Scientist: An aspartate on one helix of the target meets both a tyrosine and an arginine of our starting nanobody. The target is a DUF2624 domain-containing protein from Lentibacillus: MNDILKTIMMGKLKSLSEKELMGYARQYGFNLTQQEAQDMIAYIKQNQVDPFSEQGRTILFNDLASITDRQTAQKAERLFREIIKTYGIDHMF

The starting nanobody is: QVQLVESGGALVQPGGSLRLSCAASGFTISTAYARWYRQAPGKEREWVAGMLPIRGATSYEDSVKGRFTISRDDARNTVYLQMNSLKPEDTAVYYCNVKNRRDYWGQGTQVTVSS

A model of the two together, with the target as the first chain:
Amino acid sequence: MNDILKTIMMGKLKSLSEKELMGYARQYGFNLTQQEAQDMIAYIKQNQVDPFSEQGRTILFNDLASITDRQTAQKAERLFREIIKTYGIDHMF
Amino acid sequence: QVQLVESGGALVQPGGSLRLSCAASGFTISTAYARWYRQAPGKEREWVAGMLPIRGATSYEDSVKGRFTISRDDARNTVYLQMNSLKPEDTAVYYCNVKNRRDYWGQGTQVTVSS
């Protein structure tokens, strides 16, 4: 059950479009440039990312800070933690 | 003072190859997010490739993936862009960019792909 859900979530992550990412960023209070969104999408599609482990999240958000900035990555990480807690799925992460 | 100097731009025939260099001074290149951009006449500057700091995860714009390779020589403090199978649409000024806390840009190097 959890492996199927993780597979579905990874599929959605790997298929994320630049426009979708910018839309989510606006919804959650991020100010991403088109170039930053393009960088993030290419990074996610072309590299191995693991949001389901603590080490994988650390690598992911450090890489996102390099693409954007430290403050933006910190906001994204806090929002990620709030979302998984709000939906009761933090046990999967 | 941070400086970036691009070199290696040239006139080349379609199908040819070029290697661009970006020599950095004033900071250690391996600690920065290194990128290549290009700007064709009359067009906006577009991202081409990026290399994350330290372990160097790489990413490419779709139209160059498989033809271009970004790399880094830490001993020379230099970032490279190996461009293979060049096409006329690759004609542009190529800019090196590094991001540490701020964006730093080189002056650019002209690449022309033409018969």
């Amino acid at each position: 059950m959890n492996d199927i859900l993780k597979t579905i979530m990874m599929g959605k992550l790997k298929s994320l479009s630049e426009k979708e990412l910018m839309g989510y960023a606006r919804q959650y209070g991020f100010n991403l440039t088109q170039q930053e969104a393009q960088d993030m999408i290419a990074y996610i599609k072309q590299n191995q990312v693991d949001p389901f482990s603590e080490q994988g999240r650390t690598i992911l958000f450090n890489d996102l800070a390099s693409i954007t900035d430290r403050q933006t990555a910190q906001k994204a990480e806090r929002l990620f933690r709030e979302i998984i807690k709000t939906y009761g799925i933090d046990h999967m992460f | 003072q941070v400086q970036l100097v691009e070199s290696g731009g040239a006139l080349v025939q379609p199908g040819g190859s070029l290697r661009l260099s970006c020599a950095a001074s004033g900071f250690t290149i391996s600690t920065a997010y290194a990128r290549w951009y290009r700007q064709a006449p009359g067009k906006e500057r577009e991202w081409v490739a990026g290399m994350l700091p330290i372990r160097g995860a790489t990413s490419y714009e779709d139209s160059v993936k498989g033809r271009f390779t970004i790399s880094r020589d830490d001993a020379r403090n230099t970032v490279y862009l190996q461009m293979n199978s060049l096409k006329p649409e690759d004609t542009a000024v190529y800019y090196c960019n590094v991001k540490n806390r701020r964006d730093y840009w080189g002056q650019g190097t002209q690449v022309t792909v033409s018969s």

Numbering is sequential along each chain, with no antibody scheme. How do the two meet?

Colleague: Every structure and binding outcome here is a computed prediction, with nothing measured. That aspartate is the target's Asp39, in a mostly helical site contacted by the binder's framework and all three CDR loops.

Scientist: The first round makes the binder substitutions R35K and T58W. Arg35 in CDR1 forms a salt bridge with target Asp39, and the backbone of Thr58 in CDR2 hydrogen-bonds to target Asn47. Does the pair reduce affinity?

Colleague: Yes, predicted affinity decreases, so the start remains the working design. Trp58 keeps the backbone bond, while the shorter Lys35 only grazes Asp39. That may explain the loss, though neither substitution is isolated.

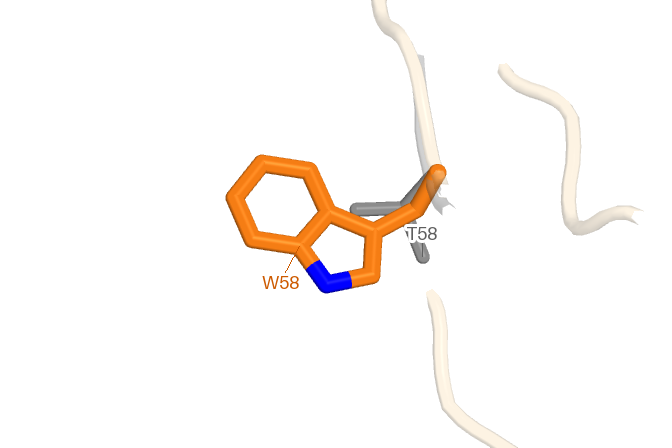
T58W, with the old side chain gray and the new one orange; target residues, blue in other close-ups, are too distant to appear. Dashes in these pictures mark polar contacts in a single prediction; the text follows the consensus of the predictions, so the two can differ.

Scientist: Next come A57L and K99Y. Ala57 in CDR2 brushes target Asn47, while Lys99 in CDR3 rests against target Thr68 and hydrogen-bonds to its backbone. Does this variant gain or lose affinity?

Colleague: It loses much of its predicted affinity, and no reliable pose emerges. Crowding at 57 or the loss of lysine's amine could be responsible.

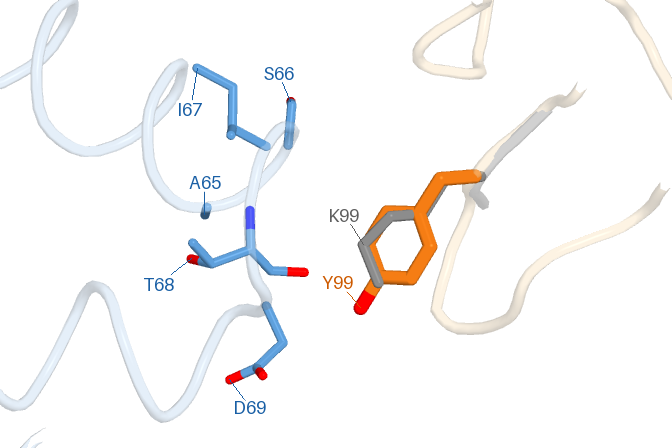
K99Y laid onto the earlier pose, near target Ile67, Thr68 and Asp69.

Scientist: Take I29V with L52Q. Ile29 in CDR1 has no steady contact, and Leu52 in CDR2 lies against target Tyr43 and Asp63. Would you keep the variant or drop it?

Colleague: Keep it; predicted binding improves, making this the working design. Gln52 retains both contacts and adds hydrogen bonds to the target's Ser66 and Asp63 backbone. Its amide plausibly satisfies polar groups that leucine cannot, though Val29 may contribute.

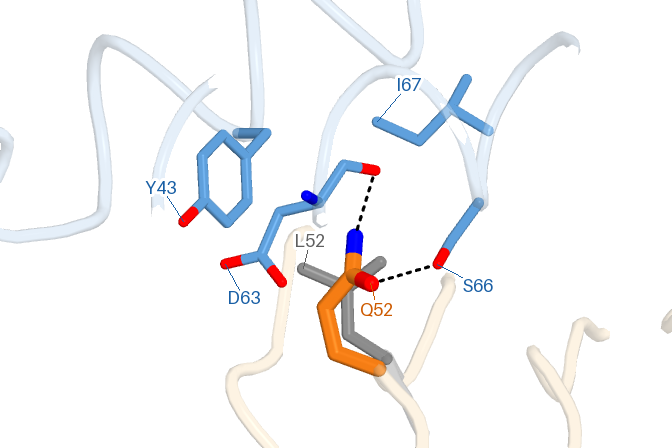
L52Q among target Tyr43, Asp63, Ser66 and Ile67.

Scientist: Y33R and Q52G replace that glutamine along with Tyr33 in CDR1, which hydrogen-bonds to target Asp39 and nestles against it, Ser66 and Ile67. How would you characterise the impact on the bound state?

Colleague: The modelled bound state is strongly destabilised, with no dependable placement. Glycine removes the amide's bonds, and arginine may be a poor substitute for a flat ring.

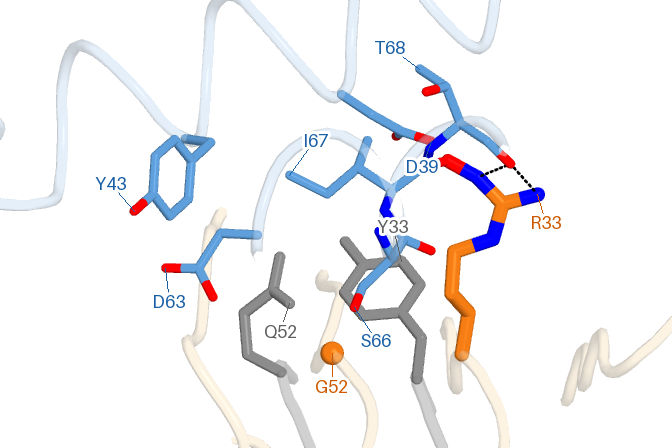
Y33R and Q52G with target Asp39, Tyr43, Asp63, Ser66 and Ile67.

Scientist: Now R35Y and S59N. The binder's Arg35 bridges to target Asp39 and here also bonds to the target's Ile67 backbone. Ser59 in CDR2 sits against target Ala42 and Tyr43. Is affinity likely to rise or fall?

Colleague: It is expected to fall sharply, and the pose becomes uncertain. Tyrosine removes a positive charge, while asparagine may overfill serine's space. Either could matter.

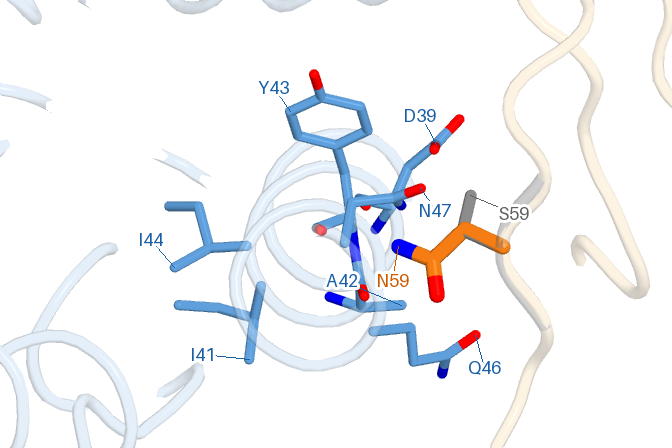
S59N laid onto the earlier pose, near target Ala42, Tyr43 and Gln46.

Scientist: Y33Q and S59L change the ring beside target Asp39 and the serine against target Ala42 and Tyr43. Is that favourable or unfavourable for binding?

Colleague: Very unfavourable, by prediction. No contacts can be trusted, but lost ring packing and extra bulk against the helix are both plausible causes.

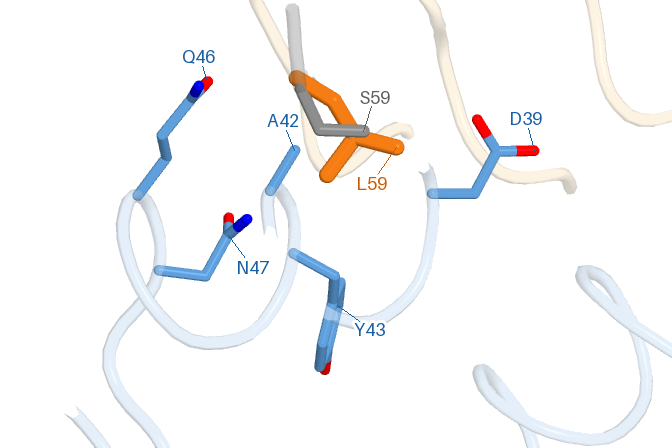
S59L with target Asp39, Ala42, Tyr43, Gln46 and Asn47.

Scientist: This round pairs Y33Q with A57S. Tyr33 has the same partners, and the binder's Ala57 lightly touches target Tyr43 and Asn47. Does this reduce affinity?

Colleague: Yes, computed affinity drops steeply, leaving no convincing pose. Sharing Y33Q with the previous round casts suspicion on glutamine there, without isolating it.

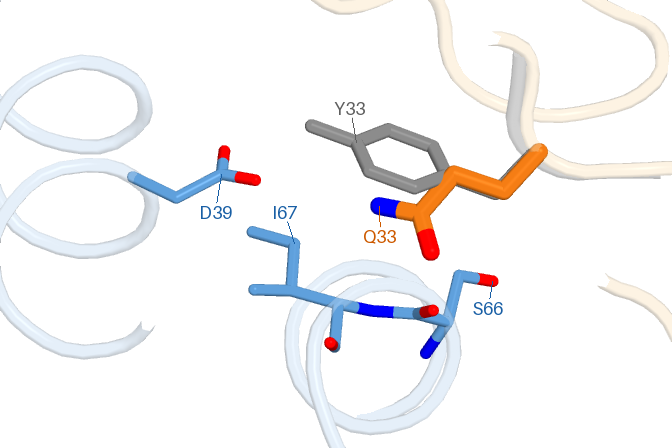
Y33Q laid onto the earlier pose, beside target Asp39, Ser66 and Ile67.

Scientist: Y33N and Q52S replace the tyrosine bonded to target Asp39 and the glutamine bonded to target Asp63 and Ser66. Tell me whether the variant gains or loses affinity.

Colleague: It loses heavily in the prediction, and its position is unresolved. Both replacements can hydrogen-bond, but they may be too short to reach the same partners.

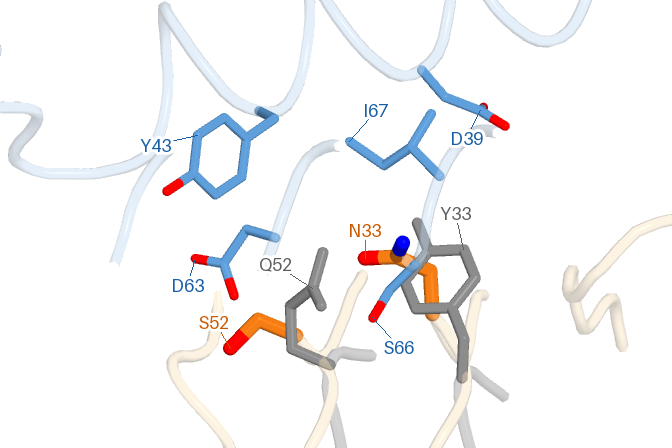
Y33N and Q52S with target Asp39, Tyr43, Asp63, Ser66 and Ile67.

Scientist: Y33G comes with R55H. Tyr33 contacts target Asp39, Ser66 and Ile67, while Arg55 in CDR2 forms a salt bridge with target Asp63. Keep or drop?

Colleague: Drop it; modelled binding suffers badly, with no settled pose. Glycine would leave the ring's space empty, though histidine's share is unknown.

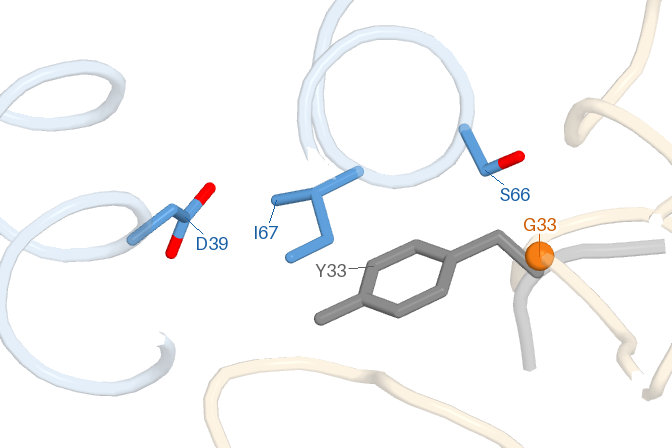
Y33G beside target Asp39, Ser66 and Ile67.

Scientist: Y33F and R35H alter two binder residues that each contact target Asp39 and Ile67. What happens to the bound state?

Colleague: It is predicted to be greatly destabilised, without a credible arrangement. Phenylalanine keeps the ring but lacks the hydroxyl, and histidine is usually neutral, so Asp39 may lose two partners at once.

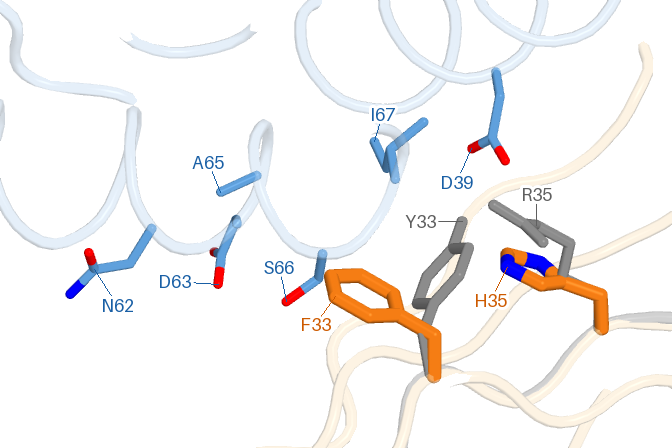
Y33F and R35H laid onto the earlier pose, near target Asp39, Ser66 and Ile67.

Scientist: T28S changes a CDR1 threonine with no steady target contact. Assess whether affinity is likely to rise or fall.

Colleague: Likely neither; predicted affinity holds, and the working design stays. The binder's Lys99 gains a hydrogen bond to the target's Ser66 backbone, without evident benefit. Ser28 makes no lasting contact, so the missing methyl probably matters little.

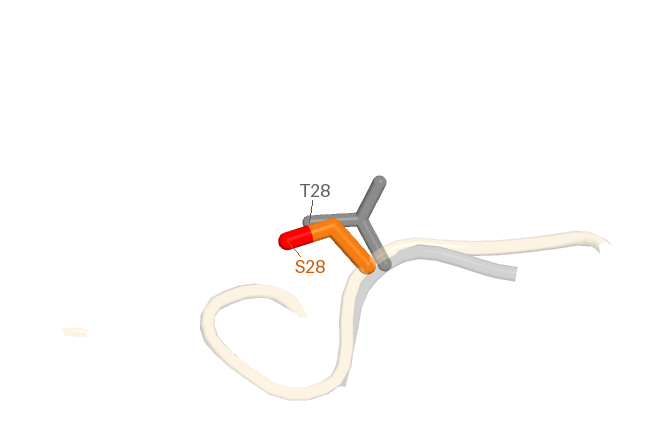
T28S, with no target residue near enough to draw.

Scientist: R55S replaces the arginine that bridges to target Asp63. Favourable or unfavourable?

Colleague: Favourable in the prediction, so it joins the working design. Ser55 hydrogen-bonds to Asp63, and the binder's Ala57 settles against target Tyr43, although the binder's Arg35 loses its salt bridge to target Asp39. The smaller side chain may let CDR2 sit more snugly, outweighing two salt bridges, which often contribute little when exposed to water.

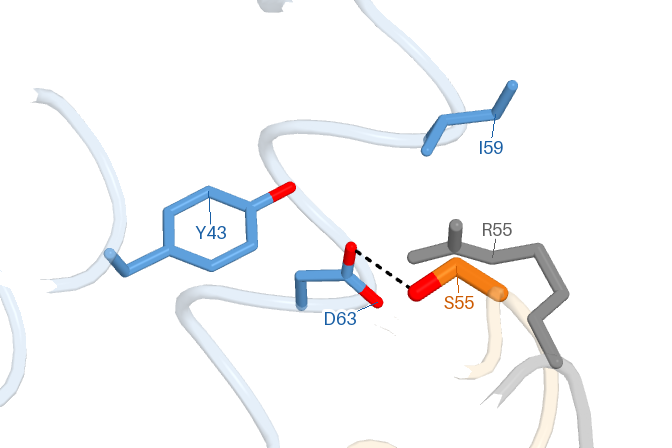
R55S with target Tyr43, Ile59 and Asp63.

Scientist: Y33I alone replaces the tyrosine contacting target Asp39, Ser66 and Ile67. Does it reduce affinity?

Colleague: Yes, predicted affinity falls a long way, and no reliable pose remains. This time position 33 is isolated. Hydrophobic bulk appears insufficient, since branched isoleucine offers neither a flat face nor a hydroxyl for Asp39.

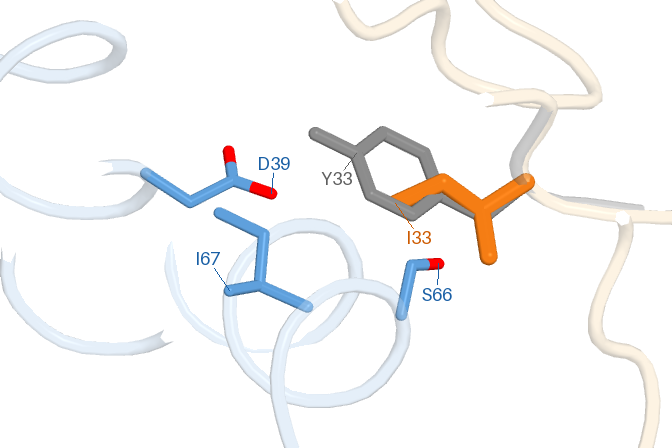
Y33I laid onto the earlier pose, beside target Asp39, Ser66 and Ile67.

Scientist: Now T28S with A57M. The binder's Thr28 has no steady partner, while its Ala57 lies against target Tyr43. Is affinity gained or lost?

Colleague: Much of the computed affinity is lost, and the binder cannot be placed with confidence. T28S is neutral alone in the earlier round, so methionine is the likelier cause, perhaps by crowding Tyr43.

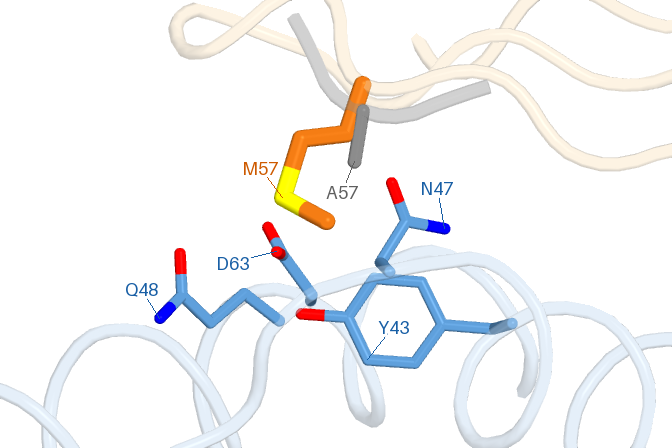
A57M laid onto the earlier pose, near target Tyr43, Asn47, Gln48 and Asp63.

Scientist: S55F and A57V change the serine bonded to target Asp63 and the alanine against target Tyr43. Would you keep them?

Colleague: Drop them; predicted binding suffers severely, with no clear pose. Phenylalanine gives up serine's hydrogen bond, and both substitutions add bulk where CDR2 seems closely seated. Their effects cannot be separated.

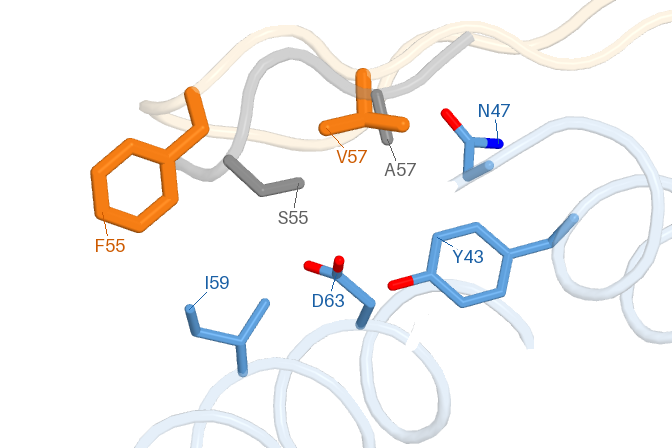
S55F and A57V laid onto the earlier pose, with target Tyr43, Asn47, Ile59 and Asp63.

Scientist: P53V replaces a CDR2 proline that only skims target Ser66. How does it affect the bound state?

Colleague: The modelled bound state is destabilised. Val53 has no steady contact, while the binder's framework Tyr37 gains one with target Gln35. These contacts hardly explain the loss; proline's rigidity may help shape the loop.

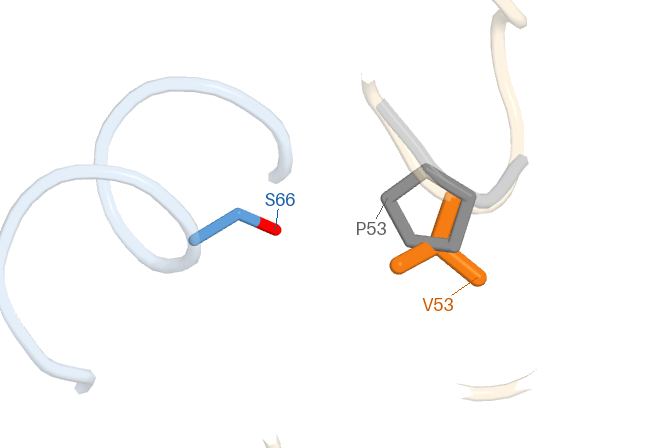
P53V beside target Ser66.

Scientist: Q52I replaces the glutamine that rests on target Asp63 and hydrogen-bonds to its backbone and to target Ser66. Is a gain or a loss likely?

Colleague: A loss of affinity is predicted. Ile52 lies against target Tyr43, Asp63 and Ile67 but makes neither hydrogen bond. The binder's Arg35 regains its bridge to target Asp39, and its Pro53 presses on Ser66. However, its Ser55 loses the Asp63 bond, and its Ala57 and Ser59 lose their packing against Tyr43. This supports the idea that glutamine's amide helps position CDR2.

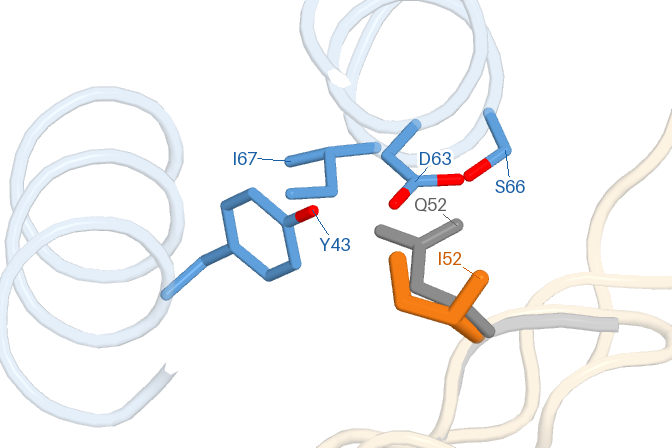
Q52I among target Tyr43, Asp63, Ser66 and Ile67.

Scientist: T28S returns on the current working design, where Thr28 still lacks a steady contact. Favourable or unfavourable?

Colleague: Neither; it looks neutral in the prediction and is not carried forward. Ser28 also finds no steady partner, which probably explains why.

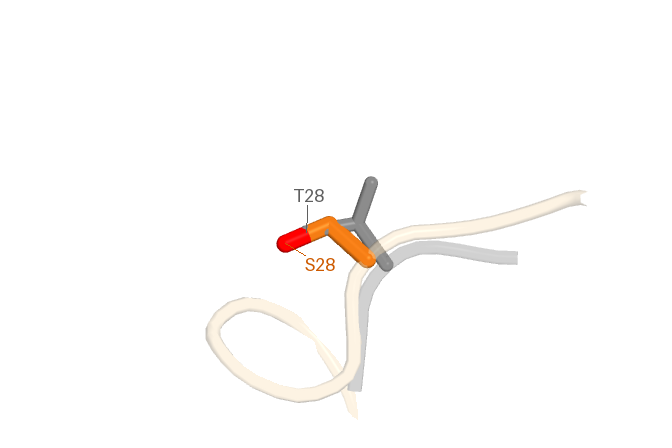
T28S, with no target residue within drawing range.

Scientist: Which design is best overall?

Colleague: The one carrying I29V, L52Q and R55S. It is predicted to bind far better than the start, with moderate confidence in its interface: QVQLVESGGALVQPGGSLRLSCAASGFTVSTAYARWYRQAPGKEREWVAGMQPISGATSYEDSVKGRFTISRDDARNTVYLQMNSLKPEDTAVYYCNVKNRRDYWGQGTQVTVSS

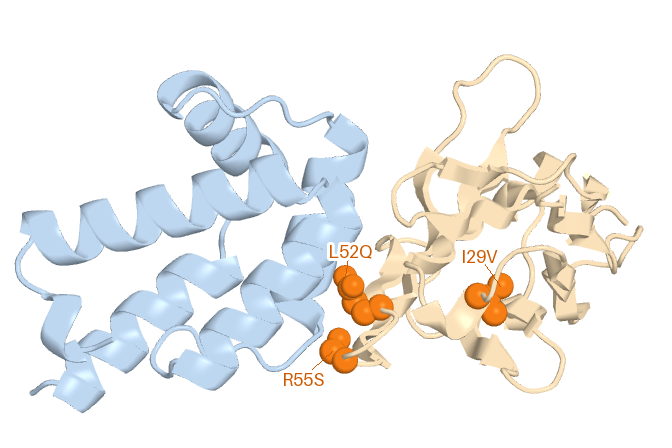
The final complex, with the target pale blue, the binder pale orange and the I29V, L52Q and R55S side chains as orange spheres.

Scientist: What does this target want from a binder?

Colleague: The predictions favour tyrosine at binder position 33, bonding to target Asp39 and covering Ser66 and Ile67. In CDR2 they favour glutamine at 52 for the target's Asp63 backbone and Ser66, proline at 53, and serine at 55 for Asp63. Small residues seem to suit the target's helix, with binder Ala57 against Tyr43 and binder Ser59 against Ala42 and Tyr43.

Around these, framework Trp47 covers target Gln38, Asp39 and Ala42 and hydrogen-bonds to Asp39, while framework Lys65 rests on target Gln46; neither is varied. The backbones of binder Arg45, Thr58 and Tyr60 bond to target Gln35, Asn47 and Gln46 respectively, and binder Lys99 bonds to the target's Thr68 backbone.

In the binder, the predictions argue against replacing Tyr33 or putting a branched hydrophobic residue at 52. Less directly, since the evidence comes from paired substitutions, they favour keeping Arg35 and Lys99 and avoiding bulk at 57 and 59. Overall, they favour a close fit with well-placed hydrogen bonds, even at the cost of salt bridges.